The target is the small subunit of bacterial exodeoxyribonuclease 7.

Target sequence: MTKFNFEKAMERLEQIIDNLESGNLSLDESIKVFEEGVELSKKCYEKLSKAELKVKQLIKTDSGEFELGLFSEENQ

Starting antibody Fv, numbered sequentially along each chain: VH: DVQLQESGPSLVKPSQTLSLTCSVTGDSVSSRLWSWIRKFPGNRLEYMGYVNRTGRKHYNPSLKSRISITRDTSKNQYYLDLNSVTTEDTATYYCANGGLAYWGQGTLVTVSA VL: DIVLTQSPATLSVTPGNSVSLSCRASQSISTELHWYQQKSHESPRLLIKAASTLVSGIPSRFSGSGSGTDFTLSINSVETEDFGMYFCQQNYLKPPTFGGGTKLEIK

Co-folded model of the target and the binder:
């Protein structure tokens, strides 16, 4: 059972881009690697969307001292 | 056909900068990702880093900002600079394309006082 | 960094016999494992890409297999020109890394 790890997925995405740029991949190899990249990108986006929701919930607590928007630029 | 050729000094003193040139023929330096690799005595290979077609660079963290890879598209060359060398940097240095399918013949660089 | 462990370190073989060389990765690298041959005073030569794809111009006696963490390079009926060093290399994650090599020598 493998838990999704956002940081490792980003590292893999960076390498996928380099491998596609290298020019050594066959068409079939390129399609396989590209499909992996798309799937990882979707999972990363889902993880960021969930994290954004949790931050908005924390900002709306009774303590109310957190600034809105603090996290949006760091996650782009 | 793509050909790569390393050039530069064979002997460098400790604390100096090792500077090498890779001359590329049969392809454009601006069109591909280009790499530097080194082979230490004892057959250990280390990927050092690359410059890609837009000029962006990536370096192996093991080189701790001592490394700089640059290019000159008008000469169709790319370069390796390795700062503050020690005897542990003695190796055969290779230039290669991004997929490591085409390699130069390699140049031995010895770091010695 | 992803560590690639090659075994054996040295493999002695009589020409005509077949051999297998092992490369084991410290984590899954899918099929992004490549095999190189390097003879004395020569540059590395790519033999197999993506675990099992034979590179154009490489003799068909070479083949590769494996995925995940365990990979094998096979040489069917070794010829005298095959003696030298063999390296595996991964480009699944940065930095790309190489195995320590297997020396193939005449028995």
């Amino acid at each position: 059972m493998t838990k999704f790890n956002f940081e490792k997925a980003m590292e893999r995405l960076e390498q996928i881009i380099d491998n596609l740029e290298s020019g050594n991949l066959s068409l079939d190899e390129s399609i396989k690697v590209f499909e992996e990249g798309v799937e990882l990108s979707k999972k990363c986006y889902e993880k960021l969307s969930k994290a954004e929701l949790k931050v908005k919930q924390l900002i709306k607590t009774d303590s109310g001292e957190f600034e809105l928007g603090l996290f949006s630029e760091e996650n782009q | 056909d793509v050909q790569l050729q390393e050039s530069g000094p064979s002997l460098v003193k400790p604390s100096q900068t090792l500077s090498l040139t890779c001359s590329v023929t049969g392809d454009s330096v601006s069109s591909r990702l280009w790499s530097w690799i080194r082979k230490f005595p004892g057959n250990r290979l280390e990927y050092m880093g690359y410059v890609n077609r837009t000029g962006r660079k990536h370096y192996n963290p093991s080189l701790k900002s001592r490394i700089s890879i640059t290019r000159d598209t008008s000469k169709n060359q790319y370069y390796l600079d390795l700062n503050s060398v020690t005897t542990e940097d003695t190796a055969t240095y290779y230039c290669a394309n991004g997929g490591l399918a085409y390699w130069g013949q390699g140049t031995l660089v010895t770091v010695s006082a | 960094d992803i560590v690639l462990t090659q075994s054996p370190a040295t493999l002695s073989v009589t020409p005509g016999n077949s051999v297998s060389l092992s490369c084991r990765a410290s984590q899954s690298i899918s099929t992004e494992l490549h095999w190189y041959q390097q003879k004395s005073h020569e540059s590395p030569r790519l033999l197999i890409k993506a675990a099992s794809t034979l590179v154009s111009g490489i003799p068909s006696r070479f083949s590769g297999s494996g995925s995940g963490t365990d990979f094998t390079l096979s040489i069917n009926s070794v010829e005298t020109e095959d003696f030298g060093m063999y390296f595996c290399q991964q480009n699944y994650l940065k930095p790309p890394t190489f195995g320590g090599g297997t020396k193939l020598e005449i028995k």

All structures here are computed, and every effect on binding is predicted from them rather than measured.

The first step applies VH R53P and VL K49N/T53N/K94I to the starting design, our initial reference. VH Arg53, VL Lys49 and VL Lys94 form salt bridges with target Glu21, Glu29 and Asp18 respectively, and VL Thr53 hydrogen-bonds to Glu29. The predicted effect on binding is strongly negative. No reliable complex emerges, plausibly because three positive charges are withdrawn from an acidic surface.

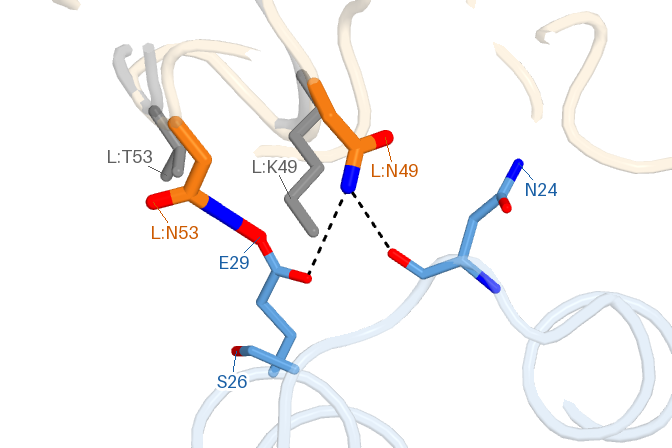
VL K49N/T53N beside target Asn24, Ser26 and Glu29, with old side chains gray, new ones orange and target residues blue. Each close-up shows one of several predicted models, with close polar atoms joined by dashes; some don't hold up in repeat predictions, and the text doesn't count them.

Next comes VL T31V/E32Y/V55L/N91D. VL Thr31 hydrogen-bonds to target Lys32, VL Glu32 pairs with Arg12 but lies near the like-charged Glu36, VL Asn91 bonds to Gln15 and Asn19, and VL Val55 has no lasting contact. Predicted binding stays put, and the reference is retained. The tyrosine rests against target Arg12 and Val33, while hydrogen bonds to Lys32, Glu29 and Asn19 are lost, so gains and losses may cancel.

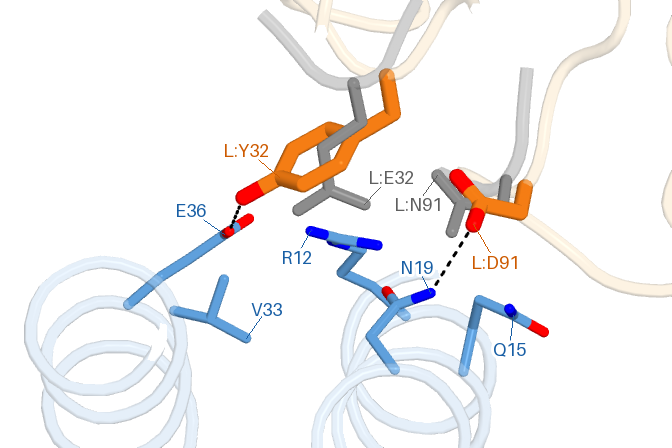
VL E32Y/N91D with target Arg12, Gln15, Asn19, Val33 and Glu36.

VL K49H/K94R replaces the lysines paired with target Glu29 and Asp18. With these in place, the target is predicted to be engaged better, and the variant becomes the reference. VL His49 hydrogen-bonds to Glu29, while VL Arg94 forms salt bridges with both Glu14 and Asp18. Arginine's broad guanidinium group may suit two acids a helical turn apart, although either substitution could be contributing.

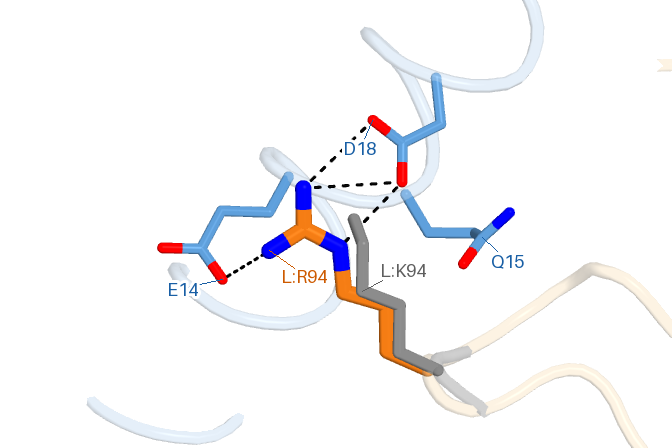
VL K94R with target Glu14, Gln15 and Asp18.

In VL Y92K/L93S, the outgoing tyrosine lies against target Arg12 and the leucine against Glu11 and Arg12. Should the pair be adopted, the target is expected to be held far more weakly. The complex cannot be placed with confidence. Charged side chains have nonpolar stems, and these substitutions probably uncover them while bringing a positive charge near Arg12.

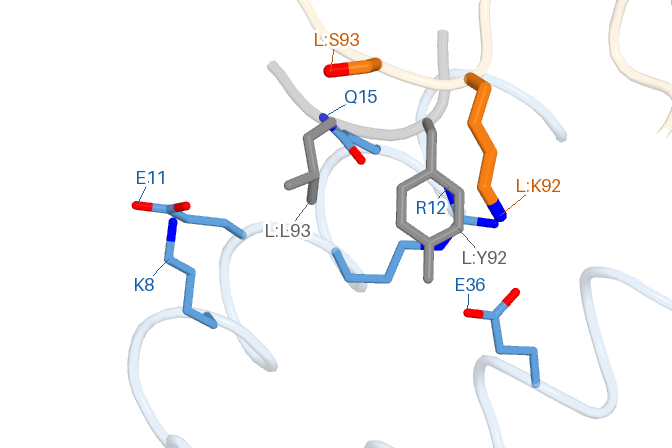
VL Y92K/L93S with target Lys8, Glu11, Arg12, Gln15 and Glu36.

The following step combines VH N52P/R53Y/G99E with VL Y92T. VH Asn52 and Arg53 hold target Glu21, VH Gly99 makes a backbone hydrogen bond with Asn24, and VL Tyr92 covers Arg12. The variant's computed affinity is much lower than the reference's. Its position on the target is unresolved, and with three sites disturbed, no single cause stands out.

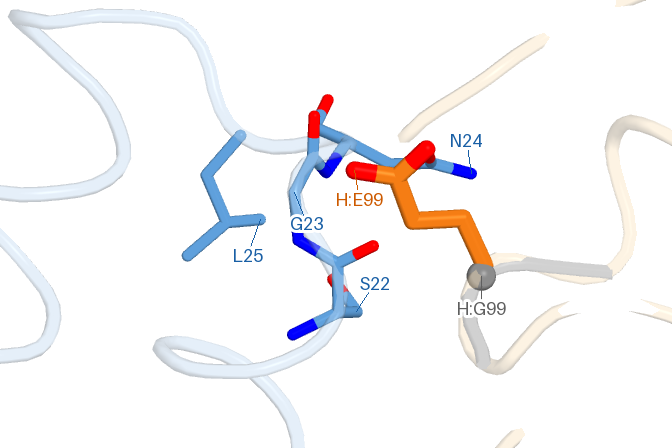
VH G99E overlaid on the earlier design's pose, with target Ser22, Gly23, Asn24 and Leu25.

VH S30T with VL H49K/V55E/R94K restores both lysines, replacing the histidine at target Glu29 and the arginine at Glu14 and Asp18; the other two positions make no stable contact. Per the model, this probably impairs recognition. VL Lys94 reaches only Asp18, and VL Lys49 bonds to the Asn24 backbone instead of Glu29. Weaker pairing with the acids is a likely explanation.

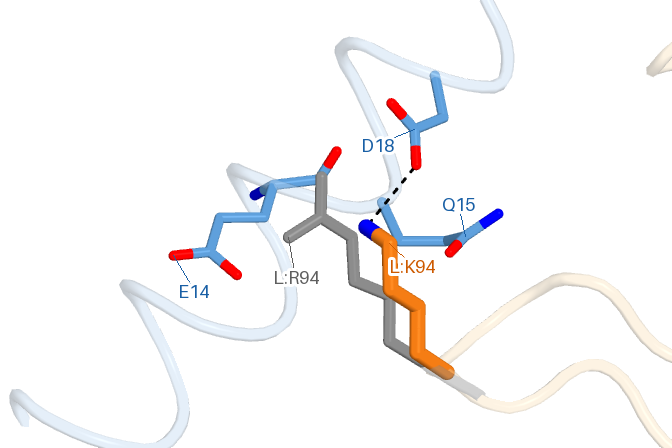
VL R94K with target Glu14, Gln15 and Asp18.

VH G99L and VL L93F enlarge the glycine bonded to target Asn24 and the leucine against Glu11 and Arg12. The modelled effect on binding is strongly negative. No dependable arrangement is found. Either site may lack room, and glycine may also permit a loop shape that leucine resists.

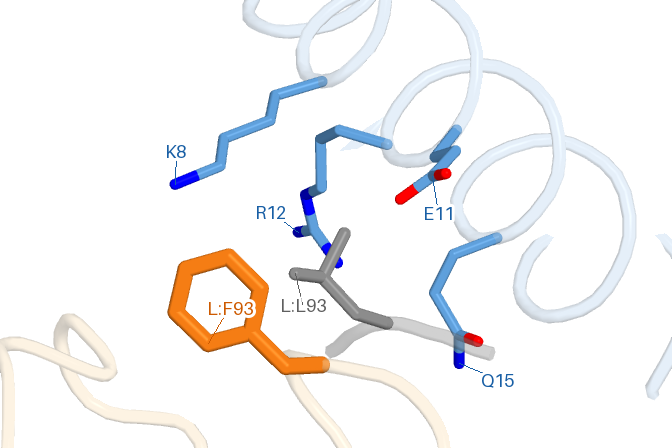
VL L93F with target Lys8, Glu11, Arg12 and Gln15.

Now take VH G98I and VL E32N. The glycine grazes target Ser22, and the glutamate binds Arg12 and Asn19. Predicted binding goes down sharply, and the docking becomes uncertain. A branched side chain may crowd Ser22, while asparagine gives up the salt bridge and offers little surface in return.

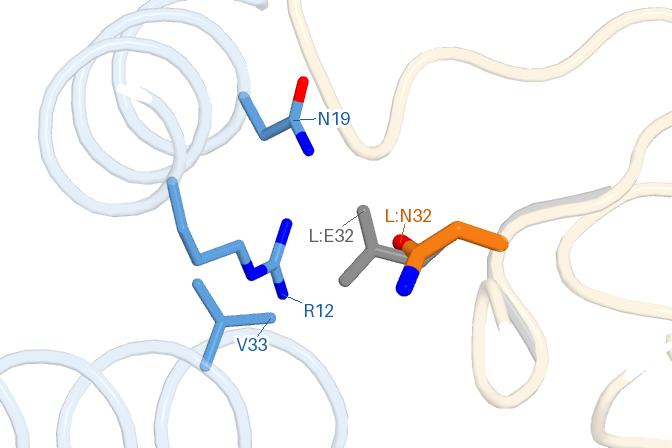
VL E32N overlaid on the earlier design's pose, with target Arg12, Asn19 and Val33.

VH R32G with VL E32Y removes an arginine that has no regular target partner and again replaces the glutamate between target Arg12 and Glu36. With both in place, the modelled engagement is better, making this the new reference. VL Tyr32 hydrogen-bonds to Arg12 and lies against it and Val33, while VH Gly32 skims Glu21. The ring plausibly adds packing and relieves repulsion from Glu36. It brought no net gain among different partners earlier, however, so it cannot take sole credit.

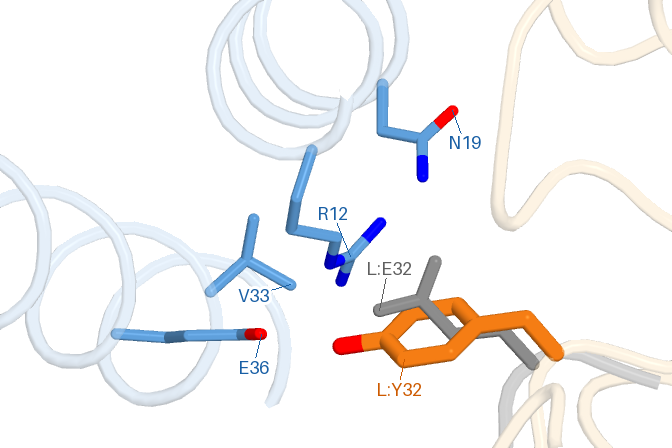
VL E32Y with target Arg12, Asn19, Val33 and Glu36.

Consider VH R56P with VL N91H/L93Q/P96K. VH Arg56 pairs with target Glu21; in VL, Asn91 bonds to Gln15 and Asn19, Leu93 meets Glu11 and Arg12, and Pro96 brushes Gln15. Should these be adopted, the predicted hold on the target would be far weaker. No trustworthy complex results, perhaps because three changes disrupt CDR-L3 just as a salt bridge is removed.

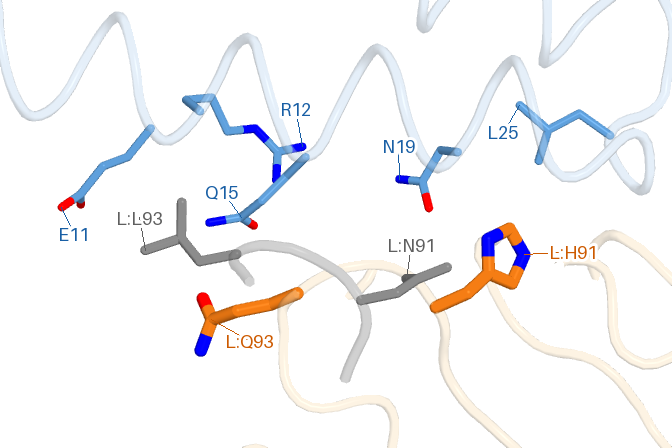
VL N91H/L93Q with target Glu11, Arg12, Gln15, Asn19 and Leu25.

VL Y32D/L93R puts charges in place of two residues flanking target Arg12. The variant's affinity appears, by prediction, much lower than the reference's. The model settles on no binding mode. Aspartate cannot cover target Val33 as a ring does and may repel Glu36, while the incoming arginine may repel Arg12.

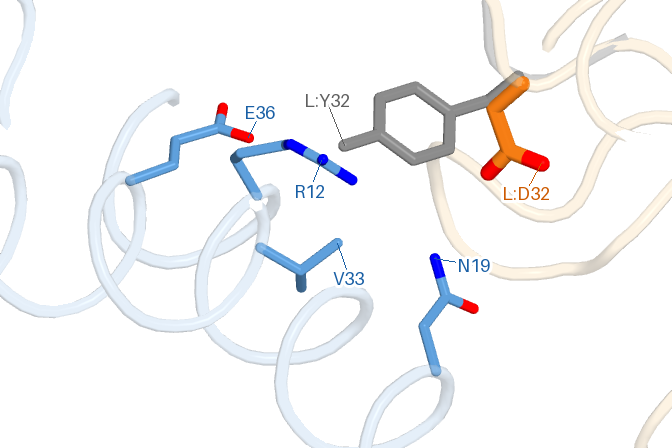
VL Y32D overlaid on the earlier design's pose, with target Arg12, Asn19, Val33 and Glu36.

VH Y50R and VL R94N both concern target Asp18, which the tyrosine touches and hydrogen-bonds and the arginine holds by a salt bridge. Per the model, recognition is probably severely impaired. There is no credible pose to inspect, but moving the positive charge to VH seemingly cannot replace the ring and the double salt bridge.

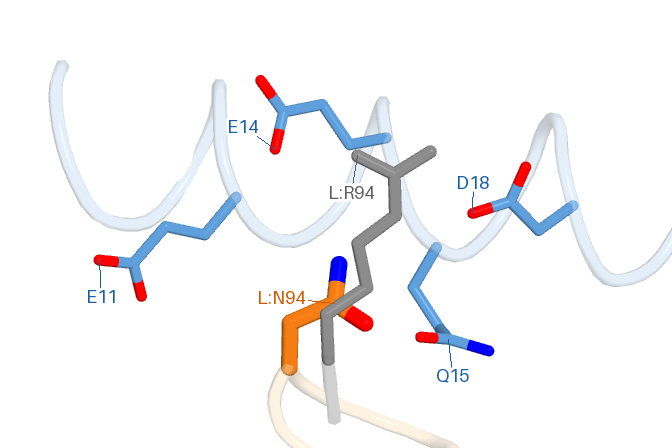
VL R94N with target Glu11, Glu14, Gln15 and Asp18.

VH G32S/N52Y alters two neighbors of target Glu21: the glycine that skims it and the asparagine that hydrogen-bonds to it. The computed effect on binding is negative. VH Ser32 makes only glancing contacts, and VH Tyr52 bonds to Asp18 as VH Tyr50 loses its own bond there. The new ring thus seems to duplicate a role at the expense of Glu21.

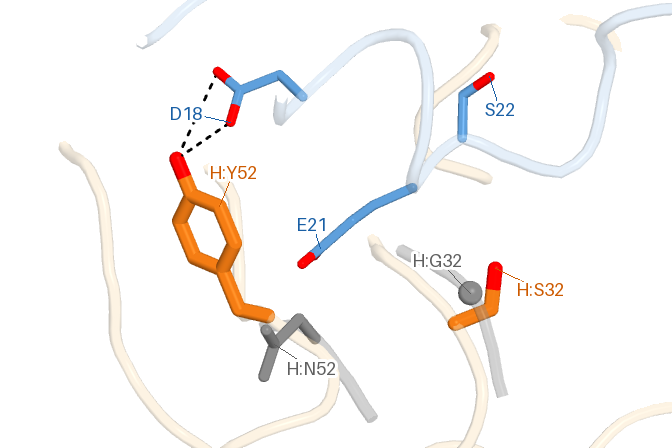
VH G32S/N52Y with target Asp18, Glu21 and Ser22.

VH R56V/G98A replaces an arginine paired with target Glu21 and the glycine near Ser22. Predicted binding goes down steeply. VH Val56 does not engage the target, while VH Ala98 presses against Ser22. The lost salt bridge may be responsible, or even a methyl group may be too much here; an added contact need not help.

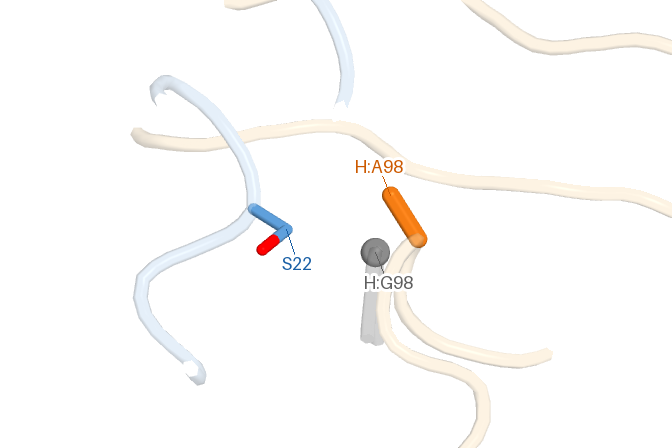
VH G98A with target Ser22.

Another step joins VH N52Q/G98Y/G99Y to VL N91Q. The VH and VL asparagines bond to target Glu21 and Asn19 respectively, and the glycines sit lightly by Ser22 and Asn24. With these substitutions, the target is predicted to be engaged far less well. No clear docking survives. Two rings probably overfill the space at CDR-H3, and the longer amides may overshoot their partners.

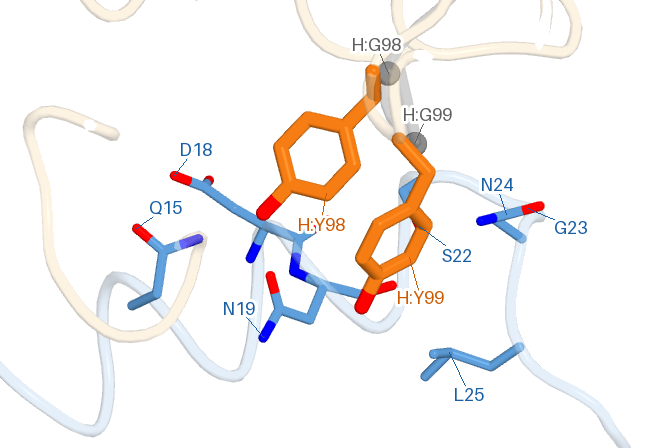
VH G98Y/G99Y overlaid on the earlier design's pose, with target Gln15, Asp18, Asn19, Ser22, Gly23, Asn24 and Leu25.

Next is VH Y50F/T54Y/A101V with VL P96L. VH Tyr50 touches and hydrogen-bonds to target Asp18, VH Thr54 has no persistent contact, and VH Ala101 and VL Pro96 graze Asn24 and Gln15. Should this set be adopted, the target is expected to be held more tightly, so it becomes the reference. VH Phe50 still lies against Asp18, suggesting the hydroxyl is dispensable, and the other three touch only lightly. VH Gly99 regains a backbone bond to Asn24, and VL His49 nestles against Glu29. These small shifts do not clearly explain the gain.

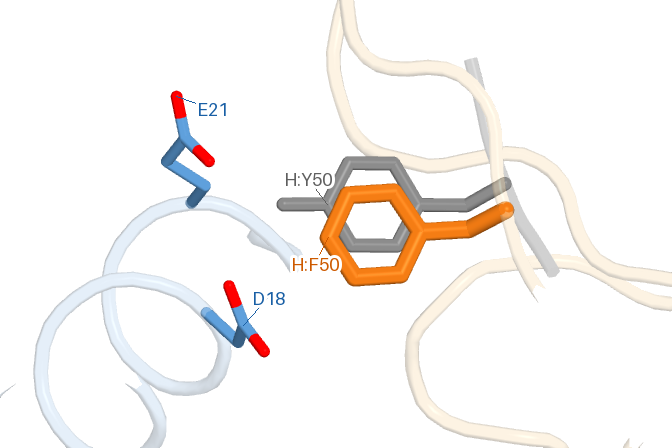
VH Y50F with target Asp18 and Glu21.

VH F50T and VL Y92H exchange the rings resting on target Asp18 and Arg12. The variant's modelled affinity is far below the reference's. VL His92 keeps its contact with Arg12 and adds a hydrogen bond, but VH Thr50 leaves Asp18, and bonds to Glu21, Asn24 and Gln15 disappear. The missing phenyl ring is the likelier cause, though it is not tested alone.

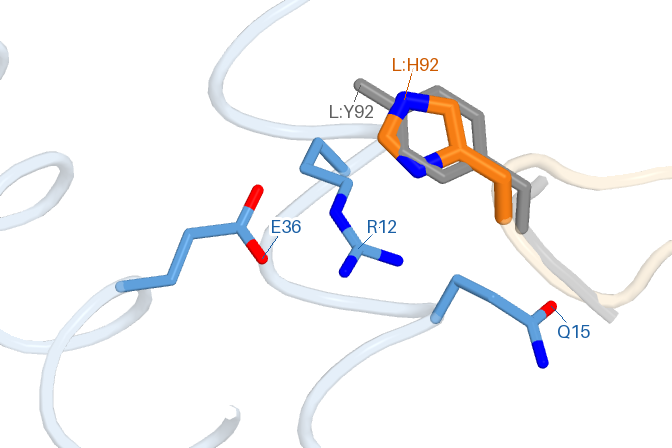
VL Y92H with target Arg12, Gln15 and Glu36.

VL Y32R/R94K replaces the tyrosine against target Arg12 and Val33 and the arginine spanning Glu14 and Asp18. Per the model, this probably impairs recognition. VL Arg32 turns to Glu29, and VL Lys94 keeps Asp18 but misses Glu14. The new salt bridge apparently fails to repay those losses.

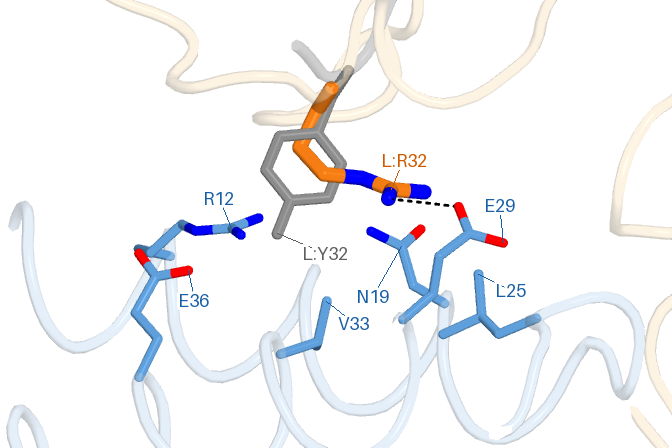
VL Y32R with target Arg12, Asn19, Leu25, Glu29, Val33 and Glu36.

The best design overall carries forward VH R32G/Y50F/T54Y/A101V and VL E32Y/K49H/K94R/P96L. It is predicted to bind far better than the starting design, with moderate confidence in its interface.

Final sequence: VH: DVQLQESGPSLVKPSQTLSLTCSVTGDSVSSGLWSWIRKFPGNRLEYMGFVNRYGRKHYNPSLKSRISITRDTSKNQYYLDLNSVTTEDTATYYCANGGLVYWGQGTLVTVSA VL: DIVLTQSPATLSVTPGNSVSLSCRASQSISTYLHWYQQKSHESPRLLIHAASTLVSGIPSRFSGSGSGTDFTLSINSVETEDFGMYFCQQNYLRPLTFGGGTKLEIK

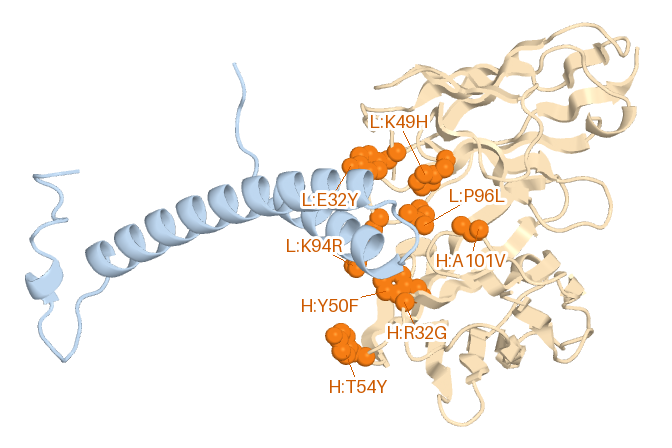
The final complex, with the target pale blue, the binder pale orange and side chains that differ from the start as orange spheres.

For this largely helical, acidic site, the predictions favor arginine at VL 94 to span target Glu14 and Asp18, with an aromatic ring at VH 50 and leucine at VH 33 against Asp18. Around target Arg12, they favor uncharged packing from VL Tyr32, Tyr92 and Leu93. Compact hydrogen-bonding groups suit the remaining anchors: VL Asn91 for Asn19, VH Asn52 for Glu21 and VL His49 for Glu29. Glycines at VH 98 and 99 appear to let the loop approach target Ser22 and Asn24.

The predictions disfavor enlarging those glycines, putting charges at VL 32, 92 or 93, and removing the arginines at VH 53 or 56 or VL 94. Because every substitution was tested in company, these preferences are inferences from combinations.